# A helical minibinder against NusB

The site on the transcription antitermination protein NusB from Ferrimicrobium poses a problem of mixed chemistry. Nonpolar side chains lie among serines, acids and bases, spread over helices and loops. A binder has to cover the greasy parts while making up for the water it strips from their polar neighbours.

Target sequence: MTQHRSHVDAIEHSRVLREQVISLLYESLLRKVRPMEALGDKARSYPAFVTERIEAIDQQQAIIEATISENLYDWSLQRLNPVDRSILTLAVWELSFKPDLPTSVIISEAIRLADLLSTEESPKFLNGVLAAVANQCRTKAPVVPS

Starting binder, 65 residues: QTRIAEILDIHIEQAIEDGIDDARAIERAVARARRELERDFSPTRTERAVRFMRRILRQFRSRRR

Co-folded model of the target and the binder:
Amino acid sequence: MTQHRSHVDAIEHSRVLREQVISLLYESLLRKVRPMEALGDKARSYPAFVTERIEAIDQQQAIIEATISENLYDWSLQRLNPVDRSILTLAVWELSFKPDLPTSVIISEAIRLADLLSTEESPKFLNGVLAAVANQCRTKAPVVPS
Amino acid sequence: QTRIAEILDIHIEQAIEDGIDDARAIERAVARARRELERDFSPTRTERAVRFMRRILRQFRSRRR
Repeated sequence: MTQHRSHVDAIEHSRVLREQVISLLYESLLRKVRPMEALGDKARSYPAFVTERIEAIDQQQAIIEATISENLYDWSLQRLNPVDRSILTLAVWELSFKPDLPTSVIISEAIRLADLLSTEESPKFLNGVLAAVANQCRTKAPVVPS
Repeated sequence: QTRIAEILDIHIEQAIEDGIDDARAIERAVARARRELERDFSPTRTERAVRFMRRILRQFRSRRR
């Protein structure tokens, strides 16, 4: 396998792991339970990438929800469809607590998930919210014109 | 037209209410969602959405025990 193919495989693996996180967050919203309860007694059957994110998101729900809410124009968290809310929750946690992940990677992966699983309008909407969140917690202002 | 998330939410909630006690119940629910999605979305997007729905329903079923 070439180095290029190994890089592509690592990207695809990371994408599968993010899909697993999203599915657990989605379940927690539908069951109206905490993310750790959705993870349940089968936590050992999930990869560390997944369990670390679910555990941290569970512990930091209030901060994550506040950050999202500060960056929603005229919308409440409760009005977001569950897929978009799940994607935002993961992406905002990564922006806030994973400084080693590049902002562009976090946002592009969120957009890919929205394109696959949500509405046609979701990618543009999430991009706007996540750019604002990144400006709040990673950089003072983006200099790149839209 | 860009309603995958809405279609998924409706079908997942309905399936949980109807019962997902076995794999056949899950696959019947998935088949209903697939038929609706195929009308408006590409095969690639449809199959990704159905895979997500199936994962969710299987997670719900395993939590009941």

All structures and binding outcomes here were estimated by computation, and none was measured. A script chose each swap and made it on the current lead, the best design up to that point, against which the mutant was then compared.

The starting binder used two helices. Helix 3 lay along the target's helical stretch from I22 to R31, while helix 1 reached target Y26, P82, V83, L117 and S118.

## The contact faces of helices 3 and 1

F60Y added a hydroxyl to a helix 3 ring that rested against target E27, L30 and R31. The swap was predicted to leave an about equally good binder and was not kept. Of those partners the tyrosine retained only R31, suggesting that an aromatic ring could serve here without reaching them all.

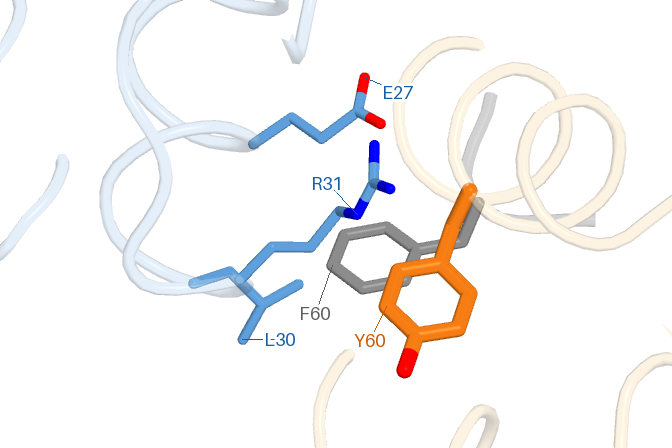
F60Y beside target E27, L30 and R31, with the old side chain gray, the new one orange and the target's residues blue. Dashes in these pictures mark polar contacts in a single prediction; the text follows the consensus of the predictions, so the two can differ.

Q59Y replaced a helix 3 glutamine that hydrogen-bonded to target E27 and to both the side chain and backbone of target S23. In the modelled complex this was an affinity-reducing change, and Q59 stayed. The mutant could not be placed reliably on the target. A bulky ring probably could not reproduce the amide's bonding geometry.

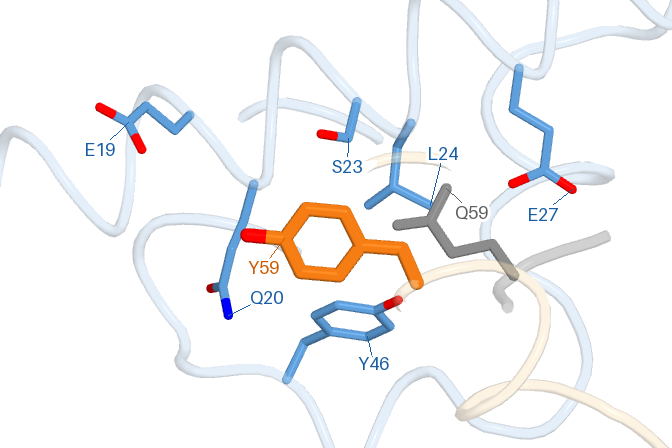
Q59Y with target E19, Q20, S23, L24, E27 and Y46.

A5V enlarged a helix 1 alanine that sat against target V83 and S118. With it in the sequence, predicted affinity was essentially unchanged, and the current lead stood. Valine touched target N81 instead, and binder R55 gained a salt bridge to target E19. Binder I4, D9 and F52 lost contact with target L117, P82 and I22, respectively, so gains and losses may have cancelled.

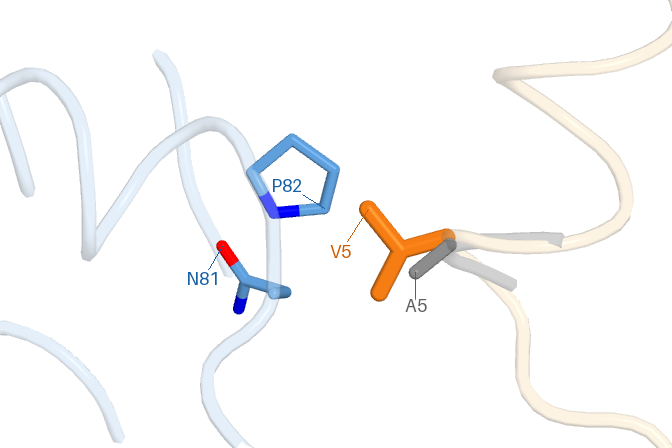
A5V near target N81 and P82, with the old binder laid onto the new pose.

F52D put an acid in place of the helix 3 ring nestled among target I22, S23, Y26 and L117. It impaired predicted binding and was dropped. No dependable bound arrangement emerged. Aspartate would presumably leave this largely nonpolar patch uncovered, and its charge would be costly to bury.

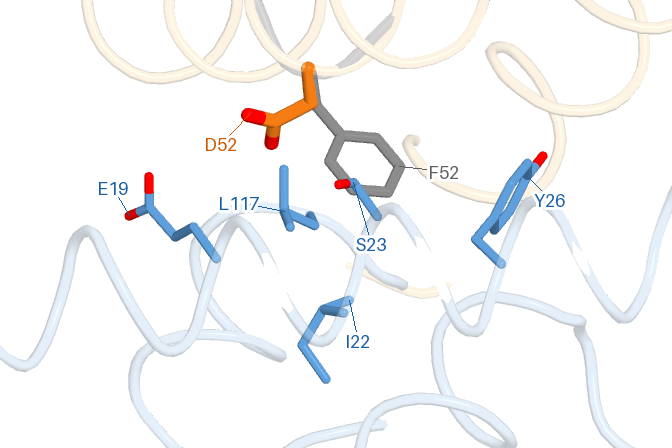
F52D laid onto the earlier design's pose, with target E19, I22, S23, Y26 and L117.

R63H changed a helix 3 arginine that formed a salt bridge with target E27, bonded to the backbone of target A38 and lay against the like-charged target R31. The swap appeared neutral in the prediction and was not carried forward. Histidine hydrogen-bonded to E27, R31 and the A38 backbone and lay against the latter two residues, while binder F60 lost target L30. The new bonds plausibly made up for the salt bridge.

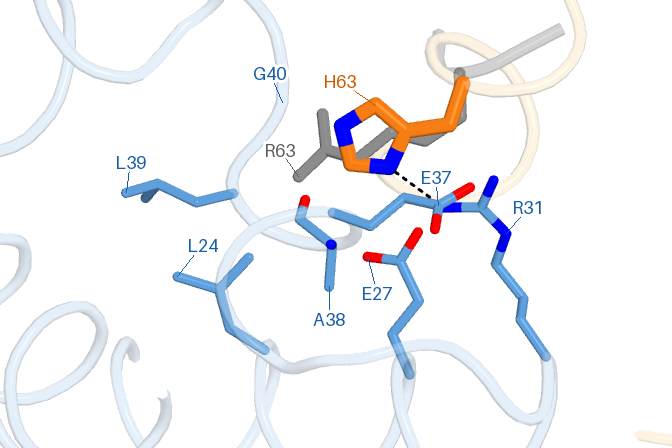
R63H with target E27, R31, A38 and their neighbours.

I4P altered a residue at the start of helix 1 that leaned on target L117. The expected effect was binding neither stronger nor weaker, so I4 remained. Proline still met L117, and was probably tolerated because the first turn of a helix does not need the backbone NH that proline lacks.

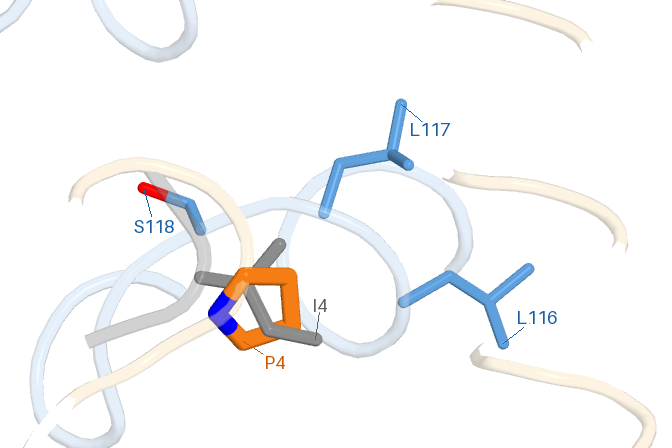
I4P beside target L116, L117 and S118.

## The ends of the binder chain

R3T shortened a residue in the loop before helix 1, where arginine had no lasting contact with the target. It left a far stronger binder by prediction, and this mutant became the current lead. Threonine settled against target T119, and the backbone of binder I4 gained a hydrogen bond to that of target S118, although binder A5 lost target V83. The smaller residue may have let the backbones approach, and threonine is also well suited to capping the start of a helix.

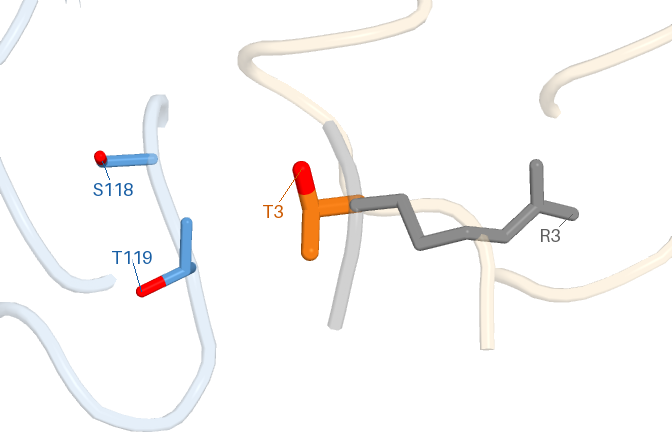
R3T beside target S118 and T119.

R65A trimmed the binder's last residue, another loop arginine without a steady partner. This was computed to be a strongly affinity-reducing change, and R65 stayed. Alanine found no partner either, and the only contact lost was between binder F60 and target L30. The contacts do not explain so large an effect.

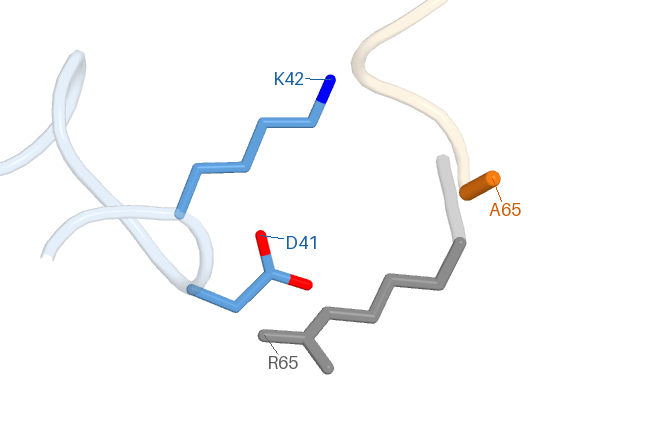
R65A near target D41 and K42.

## Helix 3 and the target's charged residues

F60E placed an acid where the ring lay against target E27, L30 and R31. Once it was in the sequence, predicted affinity was far lower, and the mutant was set aside. Glutamate formed a salt bridge with R31 but also sat close to the negative E27. Binder R45 gained a bond to the target S118 backbone, but binder I4 and A5 lost their hold on S118, and binder Q59 lost its bond to the target S23 backbone. Repulsion and the missing ring probably outweighed the new ion pair.

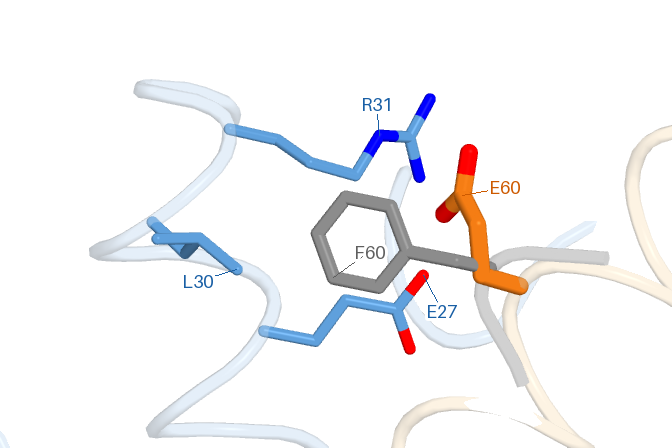
F60E with target E27, L30 and R31.

R51Q removed the charge from a helix 3 arginine that, in the current lead, paired with target E19. It hardly moved predicted binding and was not kept. Glutamine made no persistent contact, which suggests that the salt bridge was worth little, as is common for ion pairs open to water.

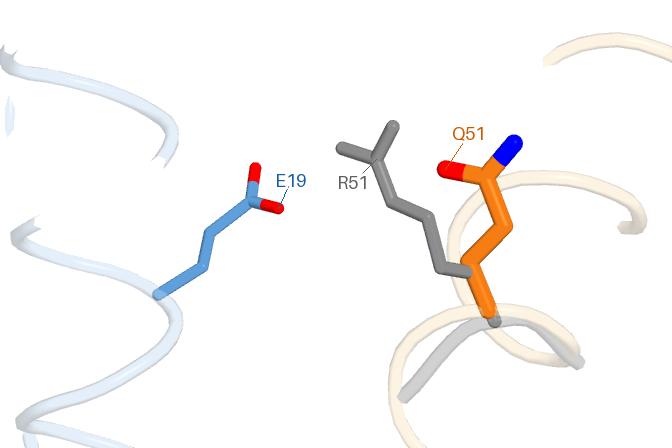
R51Q near target E19.

R63Q put a neutral amide in place of the arginine that engaged target E27, R31 and the A38 backbone. In the model it appeared to compromise binding, so R63 remained. Only the bond to A38 survived. Since histidine had kept E27 and R31 and been tolerated, reaching those residues seemed to matter more than carrying a full positive charge.

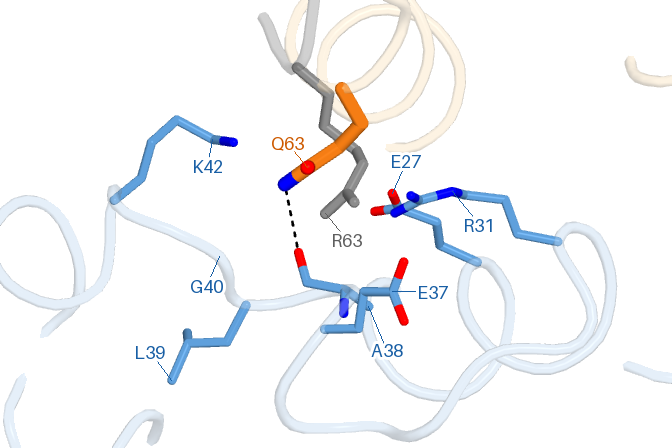
R63Q with target E27, R31, A38 and surrounding residues.

## Helix 1 and the target's loops

A5L lengthened the alanine that now touched only target S118. The expected effect was much weaker binding, and the swap was discarded. The mutant had no trustworthy placement on the target. Given that valine had been tolerated, leucine may simply have reached too far for the available space.

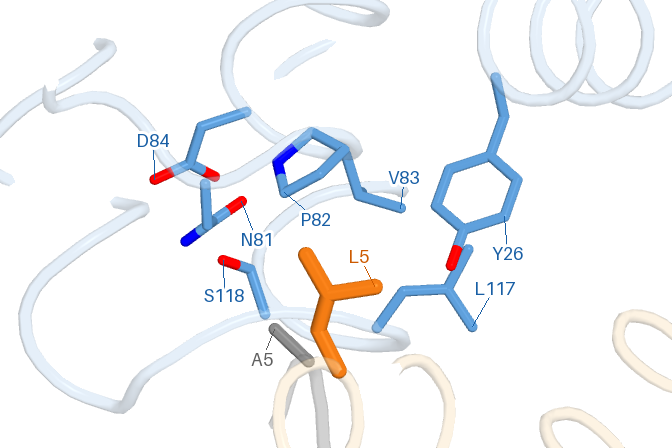
A5L among target Y26, N81 to D84, L117 and S118.

I4H replaced the isoleucine that rested on target L117 and shared a backbone hydrogen bond with target S118. It was predicted to leave a far weaker binder and was not adopted. Histidine bonded to the S118 backbone and lay against target S118 and T119, away from L117. Binder R45 and R48 gained polar contacts with target S118 and D115, while binder A5 lost S118 and binder R51 lost target E19. Giving up the nonpolar contact with L117, which proline had preserved, was a plausible part of the cost.

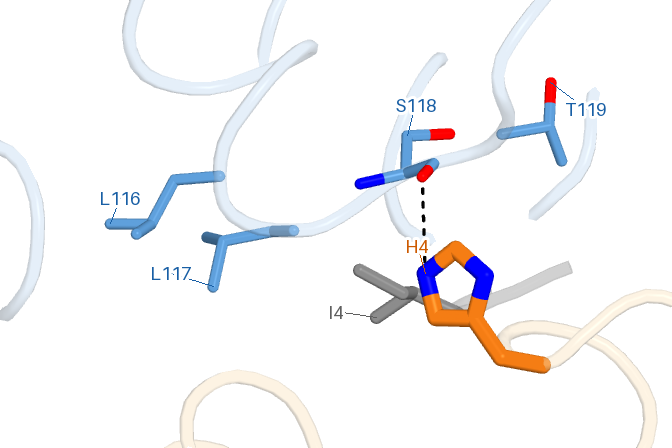
I4H beside target L116, L117, S118 and T119.

A5P put a ring into the first turn of helix 1, where alanine touched target S118. In the modelled complex it was an affinity-enhancing change, and it joined R3T in the current lead. Proline contacted target N81, V83, S118 and T119. Binder R45 gained a bond to the S118 backbone as binder I4 lost its own, and binder F60 drew away from target E27 and L30. The compact ring likely filled the space between the target's loops without leucine's reach, and may also have stiffened the start of the helix.

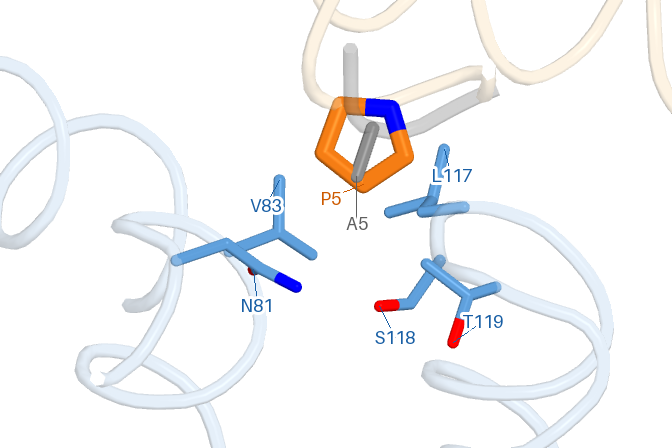
A5P among target N81, V83, L117, S118 and T119.

L8M changed a helix 1 leucine that only grazed target Y26, V83 and L117. With methionine in place, computed affinity was lower, so L8 stayed. Methionine brushed the same residues, and binder R48 no longer sat near the like-charged target R112. Neither observation accounts for the decline.

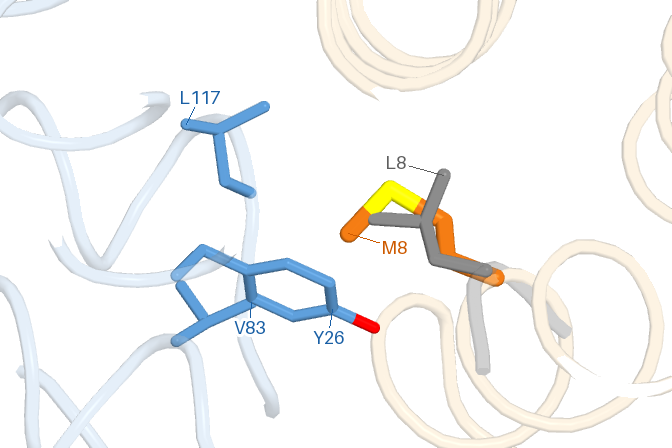
L8M near target Y26, V83 and L117.

## Around target E27 and P82

F60K introduced a positive charge where the ring, in the current lead, lay only against target R31. It severely impaired predicted binding and was dropped. Lysine sat near the positive R31, and binder Q59 lost its packing and backbone bond with target S23, although binder I12 gained target L30. With opposite charges side by side on the target, either charge at position 60 apparently met a repelling neighbour, which the aromatic rings avoided.

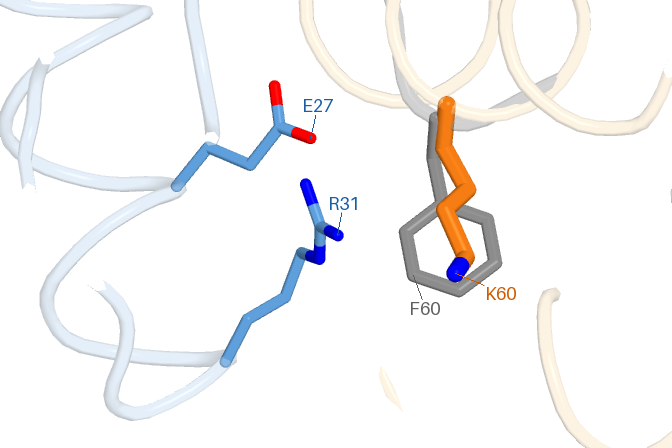
F60K beside target E27 and R31.

P5Y put a large aromatic residue where proline contacted target N81, V83, S118 and T119. The prediction showed binding badly compromised, and P5 was retained. Tyrosine touched target N81, P82, V83 and S118 and made a backbone bond with target L117, while binder F60 regained target E27 and L30. However, binder E13, R45 and R48 lost contacts with target L30, S118 and E19, respectively. The bulk probably shifted the binder, so that a well-connected side chain came at the expense of the wider fit.

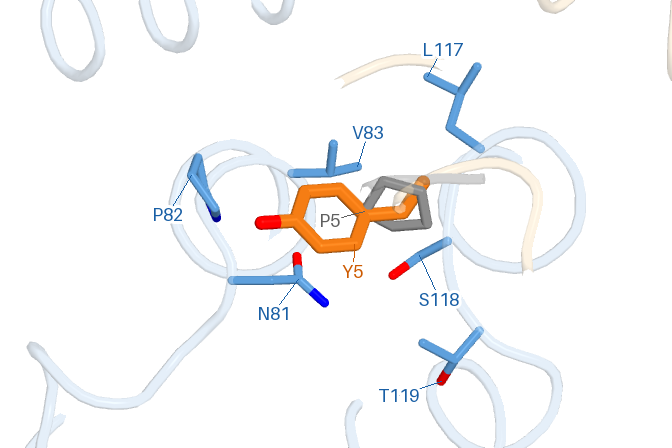
P5Y among target N81 to V83 and L117 to T119.

Q59N shortened by one carbon the glutamine that bonded to target S23 and E27 and lay against S23 and L24. The likely effect, as computed, was weaker binding, so Q59 stayed. Asparagine only skimmed target S23, L24, E27 and Y46. The same amide on a shorter stalk seemed unable to reach its hydrogen-bond partners.

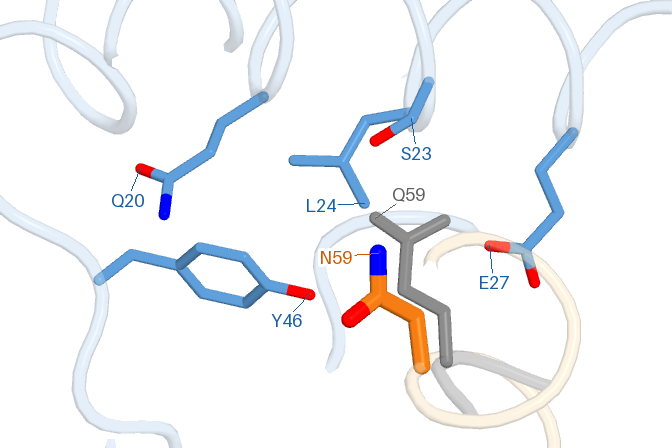
Q59N with target Q20, S23, L24, E27 and Y46.

D9E lengthened a helix 1 acid that had bonded to target Y26 at the start but now only brushed it. The swap left a stronger binder by prediction and was taken into the current lead. Glutamate made just glancing contact with target Y26 and P82, while binder F60 regained target E27. The local contacts hardly explain the gain, though glutamate's greater preference for helices may have helped.

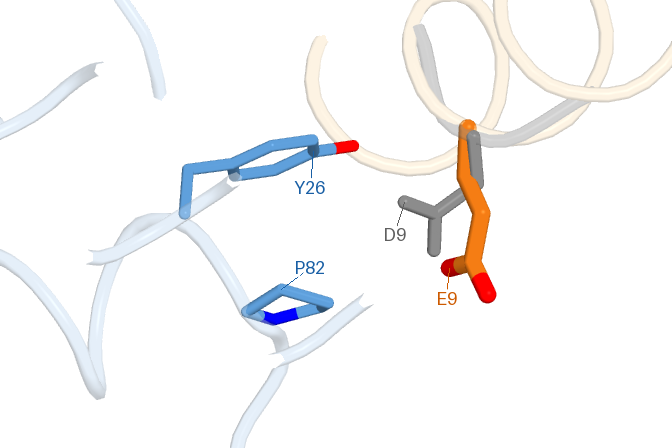
D9E near target Y26 and P82.

## The interface as a whole

The best design overall carried R3T, A5P and D9E. It was predicted to bind far better than the starting binder, and its interface was modelled with confidence.

Final sequence: QTTIPEILEIHIEQAIEDGIDDARAIERAVARARRELERDFSPTRTERAVRFMRRILRQFRSRRR

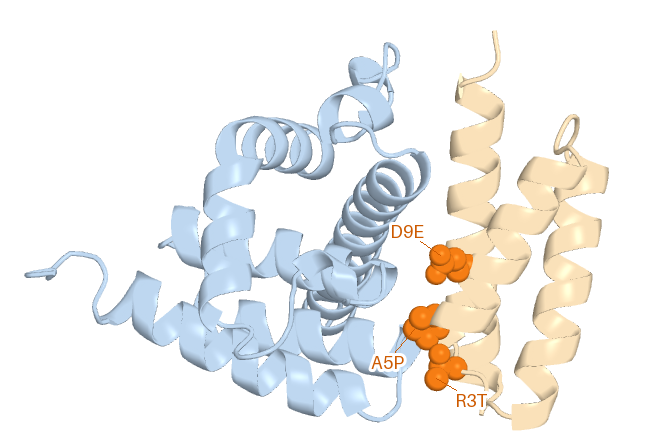
The final complex, with the target pale blue, the binder pale orange and the side chains that differ from the start as orange spheres.

On binder helix 3, the predictions favored keeping F52 over the patch formed by target I22, Y26 and L117, and a glutamine at 59 to reach target S23 and E27. Binder position 60 suited an uncharged aromatic ring, and position 63 a residue able to engage target E27 and R31, either arginine or histidine. The salt bridge from binder R51 seemed dispensable. Binder I12, R45, R48, R55 and I56 also lined the interface but were never varied.

At the binder's N-terminal end, the predictions favored a close fit to the target's loops: threonine at 3, a nonpolar residue at 4 against target L117, and a compact proline at 5, with glutamate further along at 9. They argued against long or bulky residues at 5, histidine at 4, aspartate at 52, a shorter or aromatic residue at 59, and either charge at 60. They also favored leaving binder L8 and R65 in place, even though neither made a firm contact with the target.